Engineer: The target is a phage tail assembly chaperone, TAC, from Lactobacillaceae, possibly just one domain of it.

Its sequence: MSKVLGFKSFTLPINGKDEKFSFNMRFSELLDEFVKGTNNGITFEVGLKMVMSKLIMEESPIALRDILLVANHAVGGKLTVKTLNDYFEEDGTDLDALSQMVITNLEETRFTSKVVAAVQKQAAAQ

The starting design, a 90-residue minibinder: SQAEKRALKARMIELANELIEVAKPLSKENEKKAKKILKKVEDAPEDSNDQEEKSNLLFKLETIKAALPPQYQKLSDQIDEVAIEIDKAQ

Computed backbone of the complex, before any changes:
Amino acid sequence: MSKVLGFKSFTLPINGKDEKFSFNMRFSELLDEFVKGTNNGITFEVGLKMVMSKLIMEESPIALRDILLVANHAVGGKLTVKTLNDYFEEDGTDLDALSQMVITNLEETRFTSKVVAAVQKQAAAQ
Amino acid sequence: SQAEKRALKARMIELANELIEVAKPLSKENEKKAKKILKKVEDAPEDSNDQEEKSNLLFKLETIKAALPPQYQKLSDQIDEVAIEIDKAQ
């Protein structure tokens, strides 16, 4: 069976605008910059695993927010932590559904799929 | 207005210098990032409307903020305030 993963993308309605997000090559570059800036001296793969573990095992809304921030900037967006925090606080925002959608997209994205699968396997063993 | 853009530039330069000093004992990567912010702000025309540069600047500020220890909450708040002003500017 051939399994060729692509790069997933989606939109979210934030402040009355359909903001775009993508797990493309630029996302990988920006995520690398993000994890190195917040976890000094680590490799991308280690940093990615840390972020995925926070998202999946800790159910961290901060990890979810940071992933969305990076994915938005990957397509030239300019969302901020403040705007995403406000979005997360809106009554209509289902964080569990949003988190699951993001995890599913990362599972199906070439550069993140192996790390996500590894973290999910670890979480299931608990 | 040009006066508002000039004030924002001055505020960003002040913030970047503070971020450099705070980052020095904490993170060489964030010190370098803060120096890059300072250079970009100083070199940019005051009436620039480069949305890609604004997005890159905002991203760098967010990554520095994420690395700040909790005792720097006031500085984190200042980053948020400046980020709002950058986002509003045209």

Where is the site?

Analyst: It spans the target's helical stretches from Arg26 to Thr38 and Leu69 to His73, plus Asn40 and a loop running from Gly76 into a helix at Val81 and Lys82. All structures and binding effects here are computed, and only experiments could confirm them.

Engineer: The start has no reliable pose, so its contacts are unknown. Any binding benefit from changing the binder's lysine 33 to methionine and alanine 67 to glutamate?

Analyst: None, the pair is a predicted liability. The pose stays uncertain, so contacts offer no explanation. The start remains the incumbent, our best design so far.

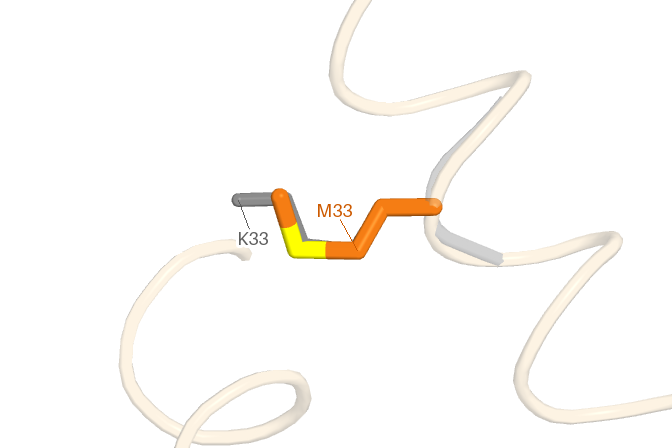
Lysine 33 to methionine, old binder overlaid on the new pose, with no target residue near; close-ups show old side chains gray, new ones orange and target residues blue. Only one of the repeated predictions is pictured each time, with dashes for its possible hydrogen bonds; only those that persist from model to model count as bonds in the text.

Engineer: Suppose leucine 57 to threonine, in helix 3, also without known contacts. What happens to binding?

Analyst: It likely improves greatly, and this becomes the incumbent. A credible pose emerges, yet Thr57 makes no lasting contact with the target. The effect may be indirect, perhaps through how the binder's helices sit together.

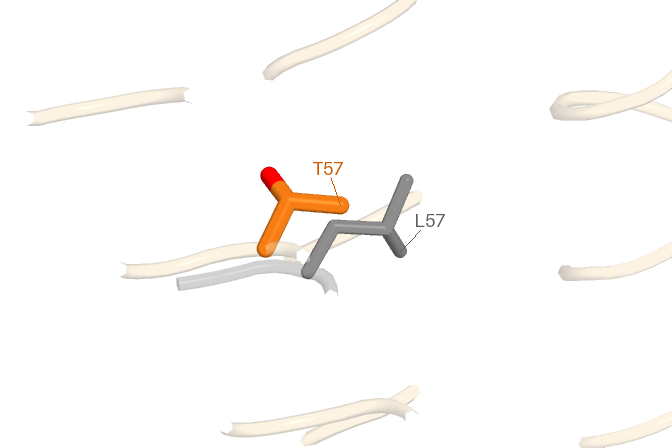
Leucine 57 to threonine, with no target residue close enough to draw.

Engineer: Report the expected outcome of alanine 67 to phenylalanine. The alanine rests against the target's Thr38.

Analyst: Binding is likely much impaired, and the pose becomes unreliable. There is probably no room for a ring where a methyl group fits.

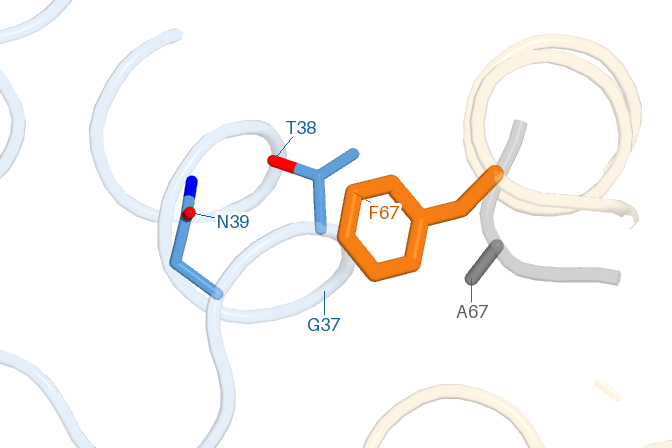
Alanine 67 to phenylalanine beside the target's Gly37, Thr38 and Asn39.

Engineer: Leu58 contacts the target's Lys78, and Lys65 grazes its Val81. Is weaker binding predicted for leucine 58 to isoleucine with lysine 65 to arginine?

Analyst: No, better binding is predicted, and both carry forward. Ile58 reaches the target's His73 as well as Lys78, and Arg65 settles against Val81. The binder's Phe59, Glu62 and Ala83 gain contacts with Phe34, Leu69 and Thr80, respectively. The fit seems snugger, though neither mutation can be credited alone.

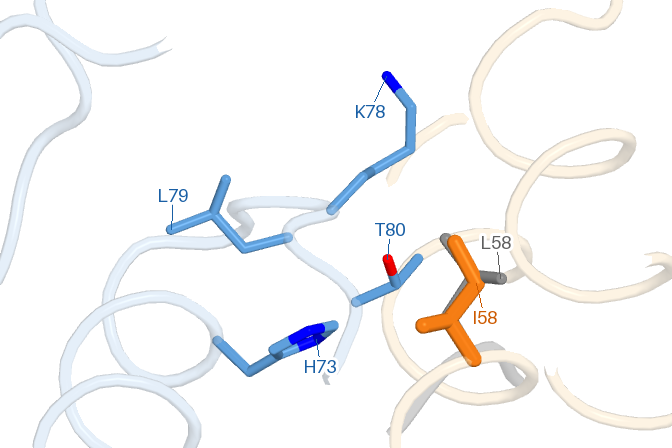
Leucine 58 to isoleucine near the target's His73, Lys78, Leu79 and Thr80.

Engineer: Phe59 nestles among the target's Leu30, Glu33, Phe34, Val70 and His73, and Ala67 meets Thr38. Any benefit from phenylalanine 59 to leucine with alanine 67 to serine?

Analyst: None, binding is predicted to weaken. Leu59 touches only Leu30, Leu69 and His73, Ser67 just brushes Gly37 and Thr38, and the binder's Lys60 loses its salt bridge to Glu33. Leucine may underfill this largely hydrophobic patch, though serine could share the blame.

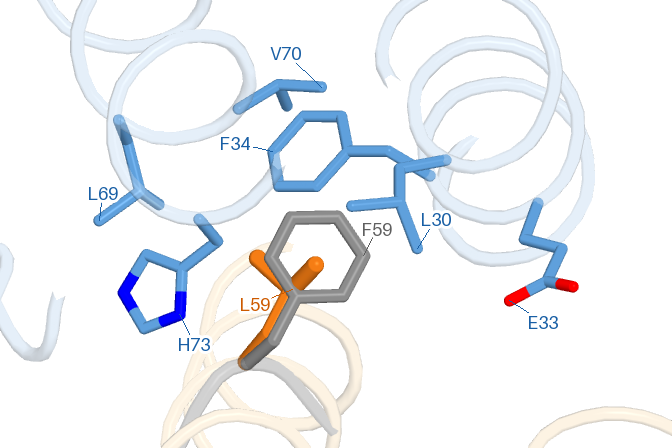
Phenylalanine 59 to leucine among the target's Leu30, Phe34, Val70 and His73.

Engineer: In helix 4, Asp80 skims the target's Lys82, and Asp87 forms a salt bridge with its Lys78. Suppose aspartate 80 to glutamate and aspartate 87 to serine?

Analyst: Binding would likely improve, so both join the incumbent. Glu80 lies against Lys82, while Ser87 touches Lys78 without the bridge. The binder's Arg65 and Ala83 lose their packing. Glutamate's longer reach toward a positive residue may help, but the two effects cannot be separated.

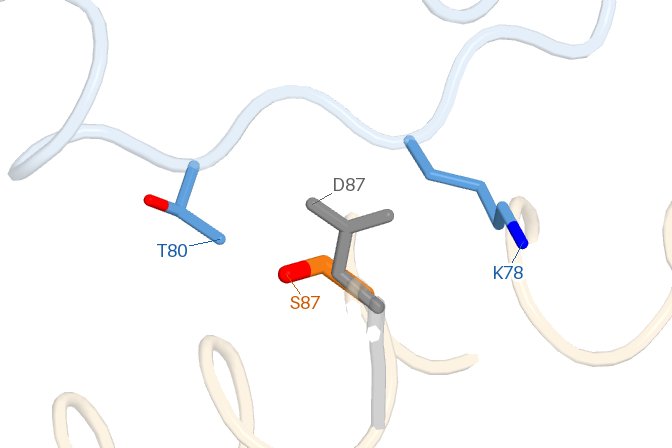
Aspartate 87 to serine near the target's Lys78 and Thr80.

Engineer: Report the expected outcome of threonine 63 to histidine. The threonine leans on the target's Phe34.

Analyst: Binding is likely impaired. His63 hydrogen-bonds to the backbone of the target's Glu33 and Phe34, but the binder's Asn30 and Lys33 lose their bonds to the backbone at Gly37 and Glu33. The larger ring seems to win its bonds at their expense.

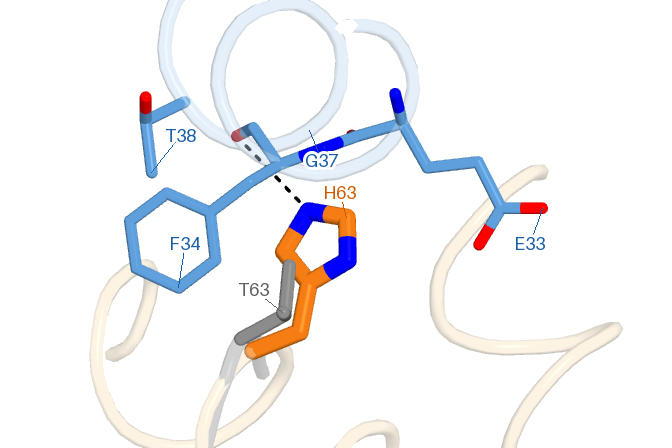
Threonine 63 to histidine beside the target's Glu33, Phe34, Gly37 and Thr38.

Engineer: Ala67 touches the target's Thr38, and Ser87 its Lys78. Is weaker binding expected from alanine 67 to isoleucine with serine 87 to histidine?

Analyst: Yes, far weaker binding is predicted. Both keep their partners, but the binder's Asn30 and Ala66 come away from Gly37 and Phe34. Extra bulk at 67 may pry that region open, though histidine could contribute.

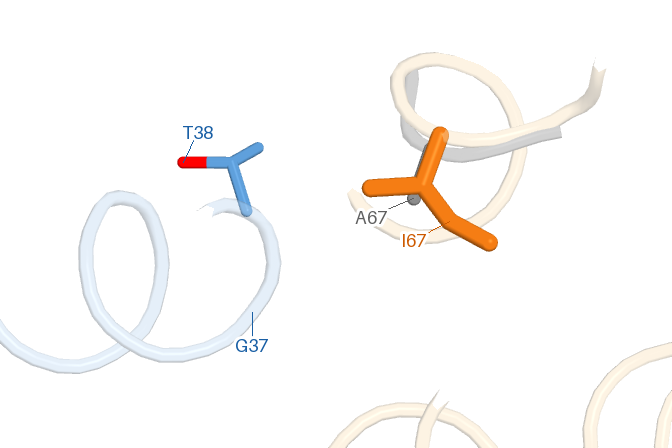
Alanine 67 to isoleucine beside the target's Gly37 and Thr38.

Engineer: Ala66 sits against the target's Phe34. Any benefit from alanine 66 to aspartate?

Analyst: None, it is a severe predicted liability, leaving no dependable pose. Burying a charge against an aromatic ring is probably costly, and the target's own Asp66 nearby could repel it.

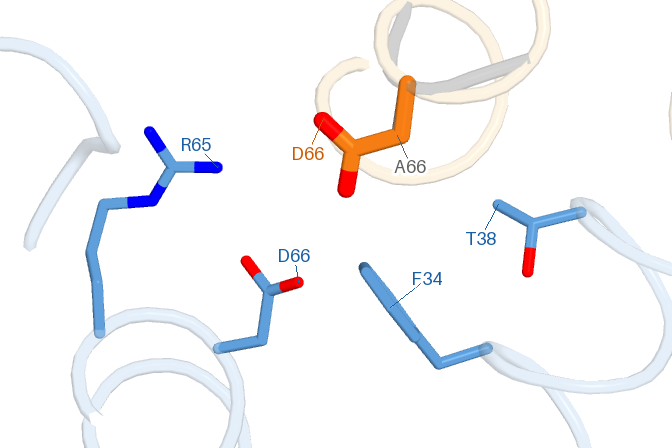
Alanine 66 to aspartate, overlaid on the incumbent's pose, near the target's Phe34, Thr38, Arg65 and Asp66.

Engineer: Suppose glutamate 80 to lysine, where the binder meets the target's Lys82?

Analyst: Binding would probably weaken sharply, and the binder no longer docks convincingly. Repulsion between the two lysines is the likely cause.

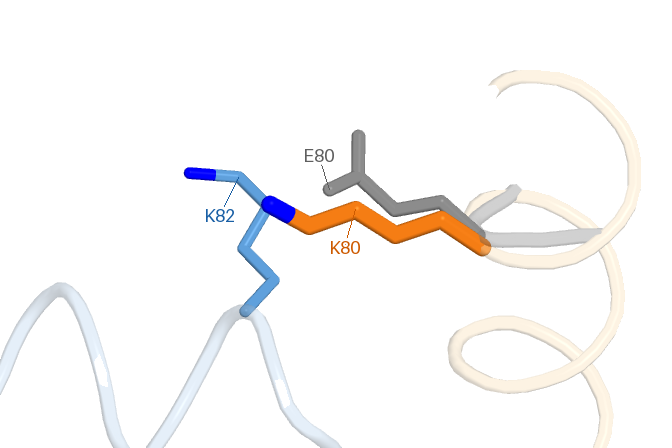
Glutamate 80 to lysine, overlaid on the incumbent's pose, beside the target's Lys82.

Engineer: Gln51 hydrogen-bonds to the target's Lys78. Ser55 bonds to its His73 and Gly77 backbone, and touches Gly76. Report the expected outcome of glutamine 51 to glutamate with serine 55 to glutamine.

Analyst: Binding is likely impaired. Glu51 gains a salt bridge to Lys78. Gln55 keeps its backbone bond to His73, but trades serine's other bonds for one to the Gly76 backbone, and the binder's Asn56 loses its bond to Arg26. Disturbing that network may outweigh the new bridge.

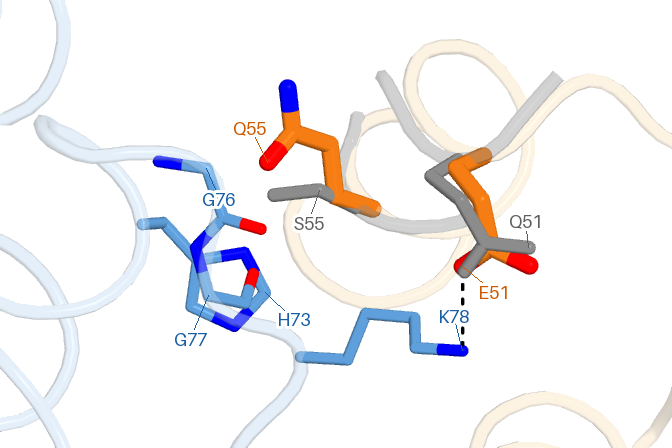
Serine 55 to glutamine and glutamine 51 to glutamate near the target's His73, Gly76, Gly77 and Lys78.

Engineer: Lys54 sits near the target's like-charged Lys78, and Ala67 against its Thr38. Is weaker binding predicted for lysine 54 to glycine with alanine 67 to valine?

Analyst: Yes, weaker binding is expected. Gly54 removes the charge and Val67 still meets Thr38, but the binder's Asn30 and Ala66 again lose Gly37 and Phe34. That echoes isoleucine and suggests crowding, although glycine may also destabilize the helix.

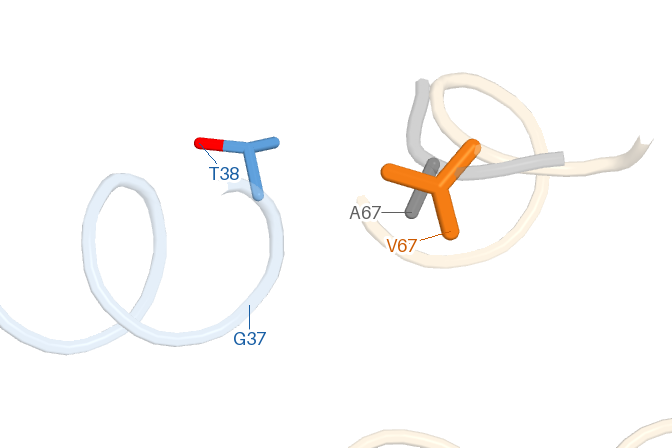
Alanine 67 to valine beside the target's Gly37 and Thr38.

Engineer: Ala83 only grazes the target's Thr80. Any benefit from alanine 83 to tyrosine?

Analyst: None, a large loss is predicted. Tyr83 finds no stable partner, and the binder's Asn30 and Lys33 lose their hydrogen bonds to the target's backbone. The ring may shift the whole binder.

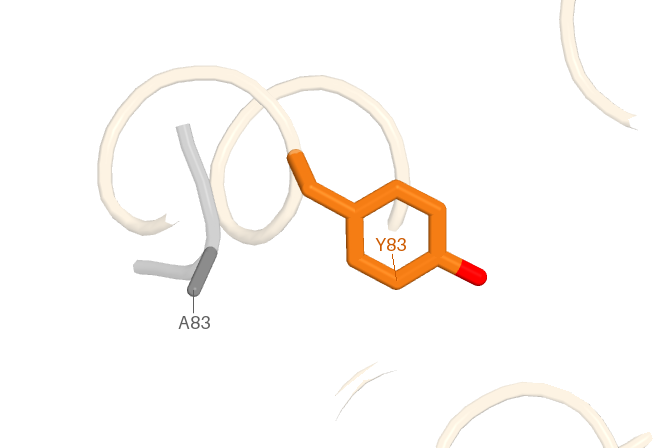
Alanine 83 to tyrosine, old binder overlaid on the new pose, with no target residue close enough to draw.

Engineer: Asn30 touches the target's Gly37 and hydrogen-bonds to its backbone. Suppose asparagine 30 to aspartate?

Analyst: Binding would probably weaken greatly. Asp30 holds no consistent contact, and the binder's Lys33 lets go of Glu33. Asparagine's amide can donate a hydrogen bond to a backbone carbonyl, whereas aspartate's carboxylate cannot, which plausibly explains the loss.

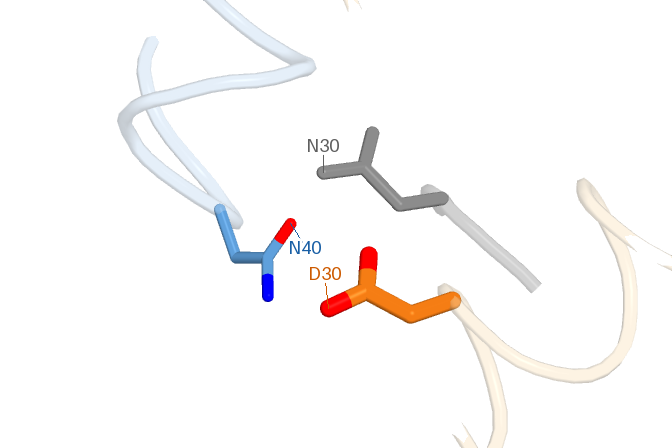
Asparagine 30 to aspartate, old binder overlaid on the new pose, near the target's Asn40.

Engineer: Glu62 contacts the target's Leu69 and Val81, bonding to the latter's backbone, and Glu80 meets Lys82. Report the expected outcome of glutamate 62 to tryptophan with glutamate 80 to phenylalanine.

Analyst: Binding is likely much impaired, with no trustworthy pose. Two bulky rings replace acids that seem suited to a backbone amide and a lysine. Either mutation could be responsible.

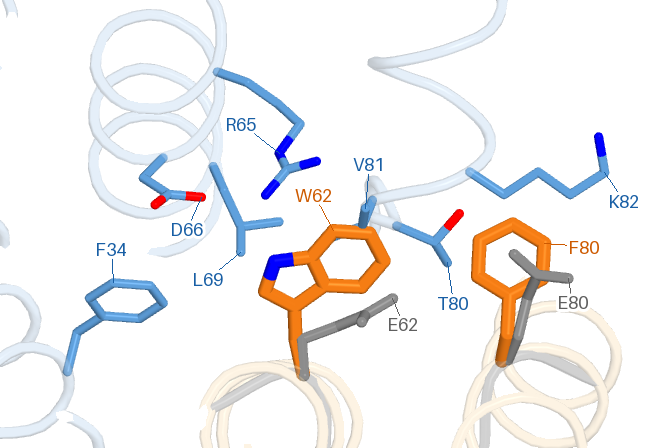
Glutamate 62 to tryptophan and glutamate 80 to phenylalanine, overlaid on the incumbent's pose, near the target's Leu69, Val81 and Lys82.

Engineer: Phe59 now contacts the target's Leu30, Glu33, Phe34, Leu69, Val70 and His73. Is weaker binding expected from phenylalanine 59 to methionine?

Analyst: No, comparable binding is predicted, and the incumbent stays. Met59 retains Phe34, Leu69, Val70 and His73, though the binder's Lys60 loses its salt bridge. A long, flexible hydrophobic chain can apparently stand in for the ring.

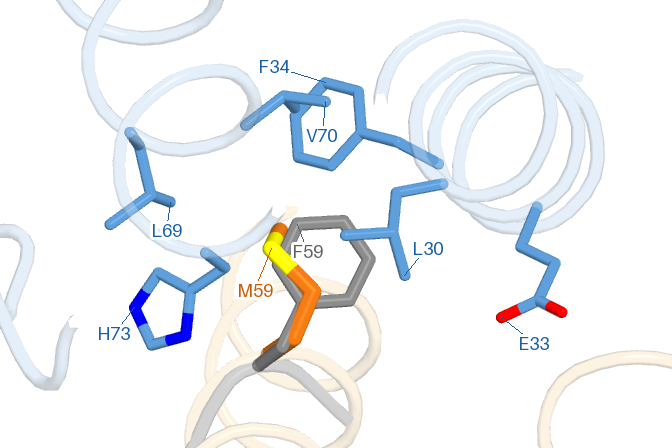
Phenylalanine 59 to methionine among the target's Leu30, Phe34, Leu69, Val70 and His73.

Engineer: Leu26 bonds through its backbone to the target's Asn40, and Ile58 touches His73 and Lys78. Any benefit from leucine 26 to phenylalanine with isoleucine 58 to leucine?

Analyst: None, the pair is a predicted liability. Leu58 keeps both partners and adds Thr80, but Phe26 loses hold of the target, and the binder's Asn30 no longer lies against Gly37. The ring may unsettle that edge, though the reversion could also matter.

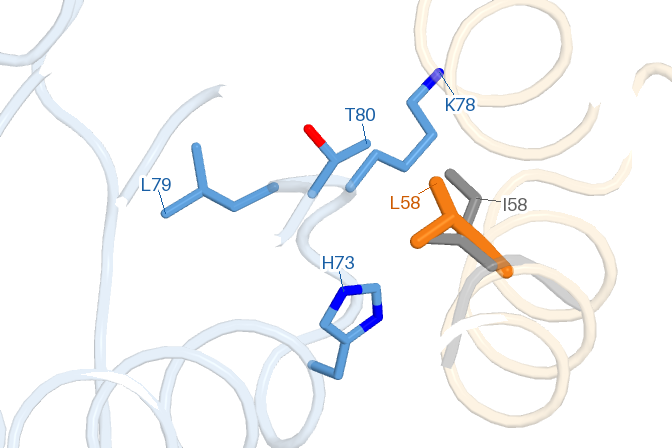
Isoleucine 58 to leucine near the target's His73, Lys78, Leu79 and Thr80.

Engineer: Suppose phenylalanine 59 to leucine, in that hydrophobic patch, with alanine 83 to phenylalanine, where the binder brushes the target's Thr80?

Analyst: Binding would probably weaken greatly. Phe83 rests on Thr80, but Leu59 again misses Glu33, Phe34 and Val70, while the binder's Lys60, Ala66 and Ala67 all lose contacts. Underfilling at 59 and bulk at 83 may both contribute.

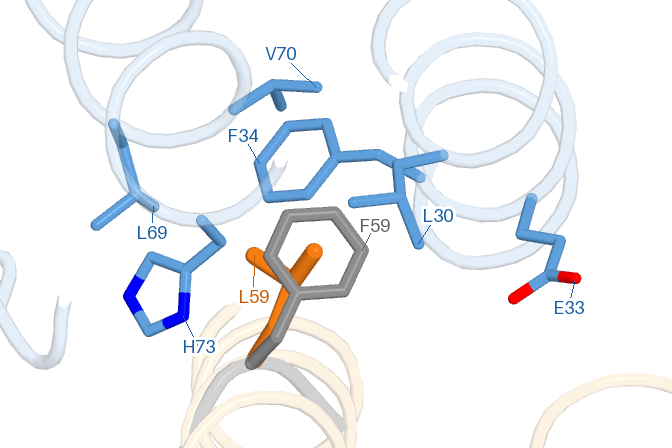
Phenylalanine 59 to leucine among the target's Leu30, Glu33, Phe34, Leu69, Val70 and His73.

Engineer: Ser55 bonds to the target's His73 and Gly77, and Ser87 touches Lys78. Report the expected outcome of serine 55 to leucine with serine 87 to alanine.

Analyst: Binding is likely much impaired, and the pose becomes doubtful. Leucine lacks serine's hydroxyl and may crowd the target's loop, although alanine's share is unknown.

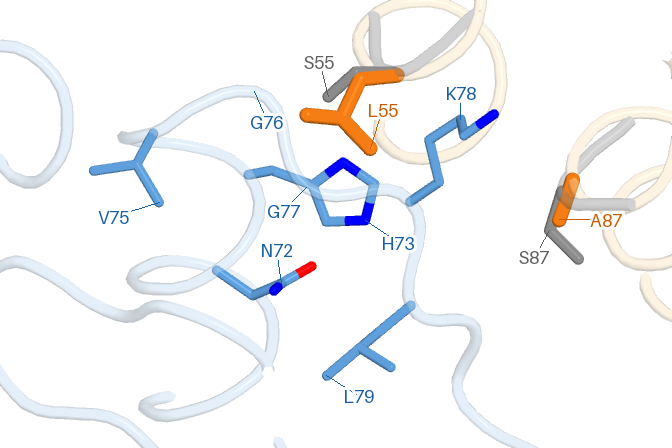
Serine 55 to leucine and serine 87 to alanine, overlaid on the incumbent's pose, near the target's His73, Gly76, Gly77 and Lys78.

Engineer: Which design is best overall?

Analyst: The incumbent from step six, carrying Thr57, Ile58, Arg65, Glu80 and Ser87. It has a confidently modelled interface and is predicted to bind far better than the start.

Its sequence: SQAEKRALKARMIELANELIEVAKPLSKENEKKAKKILKKVEDAPEDSNDQEEKSNTIFKLETIRAALPPQYQKLSDQIEEVAIEISKAQ

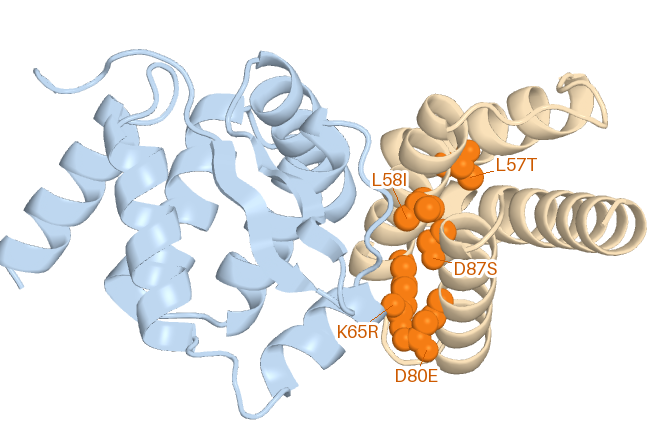
The final complex, with the target pale blue, the binder pale orange and side chains that differ from the start as orange spheres.

Engineer: What does this target want from a binder?

Analyst: The predictions favor an interface centered on helix 3, with phenylalanine or methionine at 59 filling the patch around the target's Phe34, Leu69, Val70 and His73. Beside it, they favor compact residues: Thr63 and Ala66 against the target's Phe34, and Ala67 against its Thr38. Thr57 appears to help indirectly.

Around that core, they favor the binder's Asn30 bonding to the Gly37 backbone and Glu80 facing Lys82. Ser55, Ile58, Glu62 and Ser87 are also worth keeping, though their evidence comes only from paired mutations.

They argue against bulk at binder positions 63, 67 and 83, negative charge at 30 and 66, and positive charge at 80. A new hydrogen bond or salt bridge seems a poor trade when it displaces existing contacts.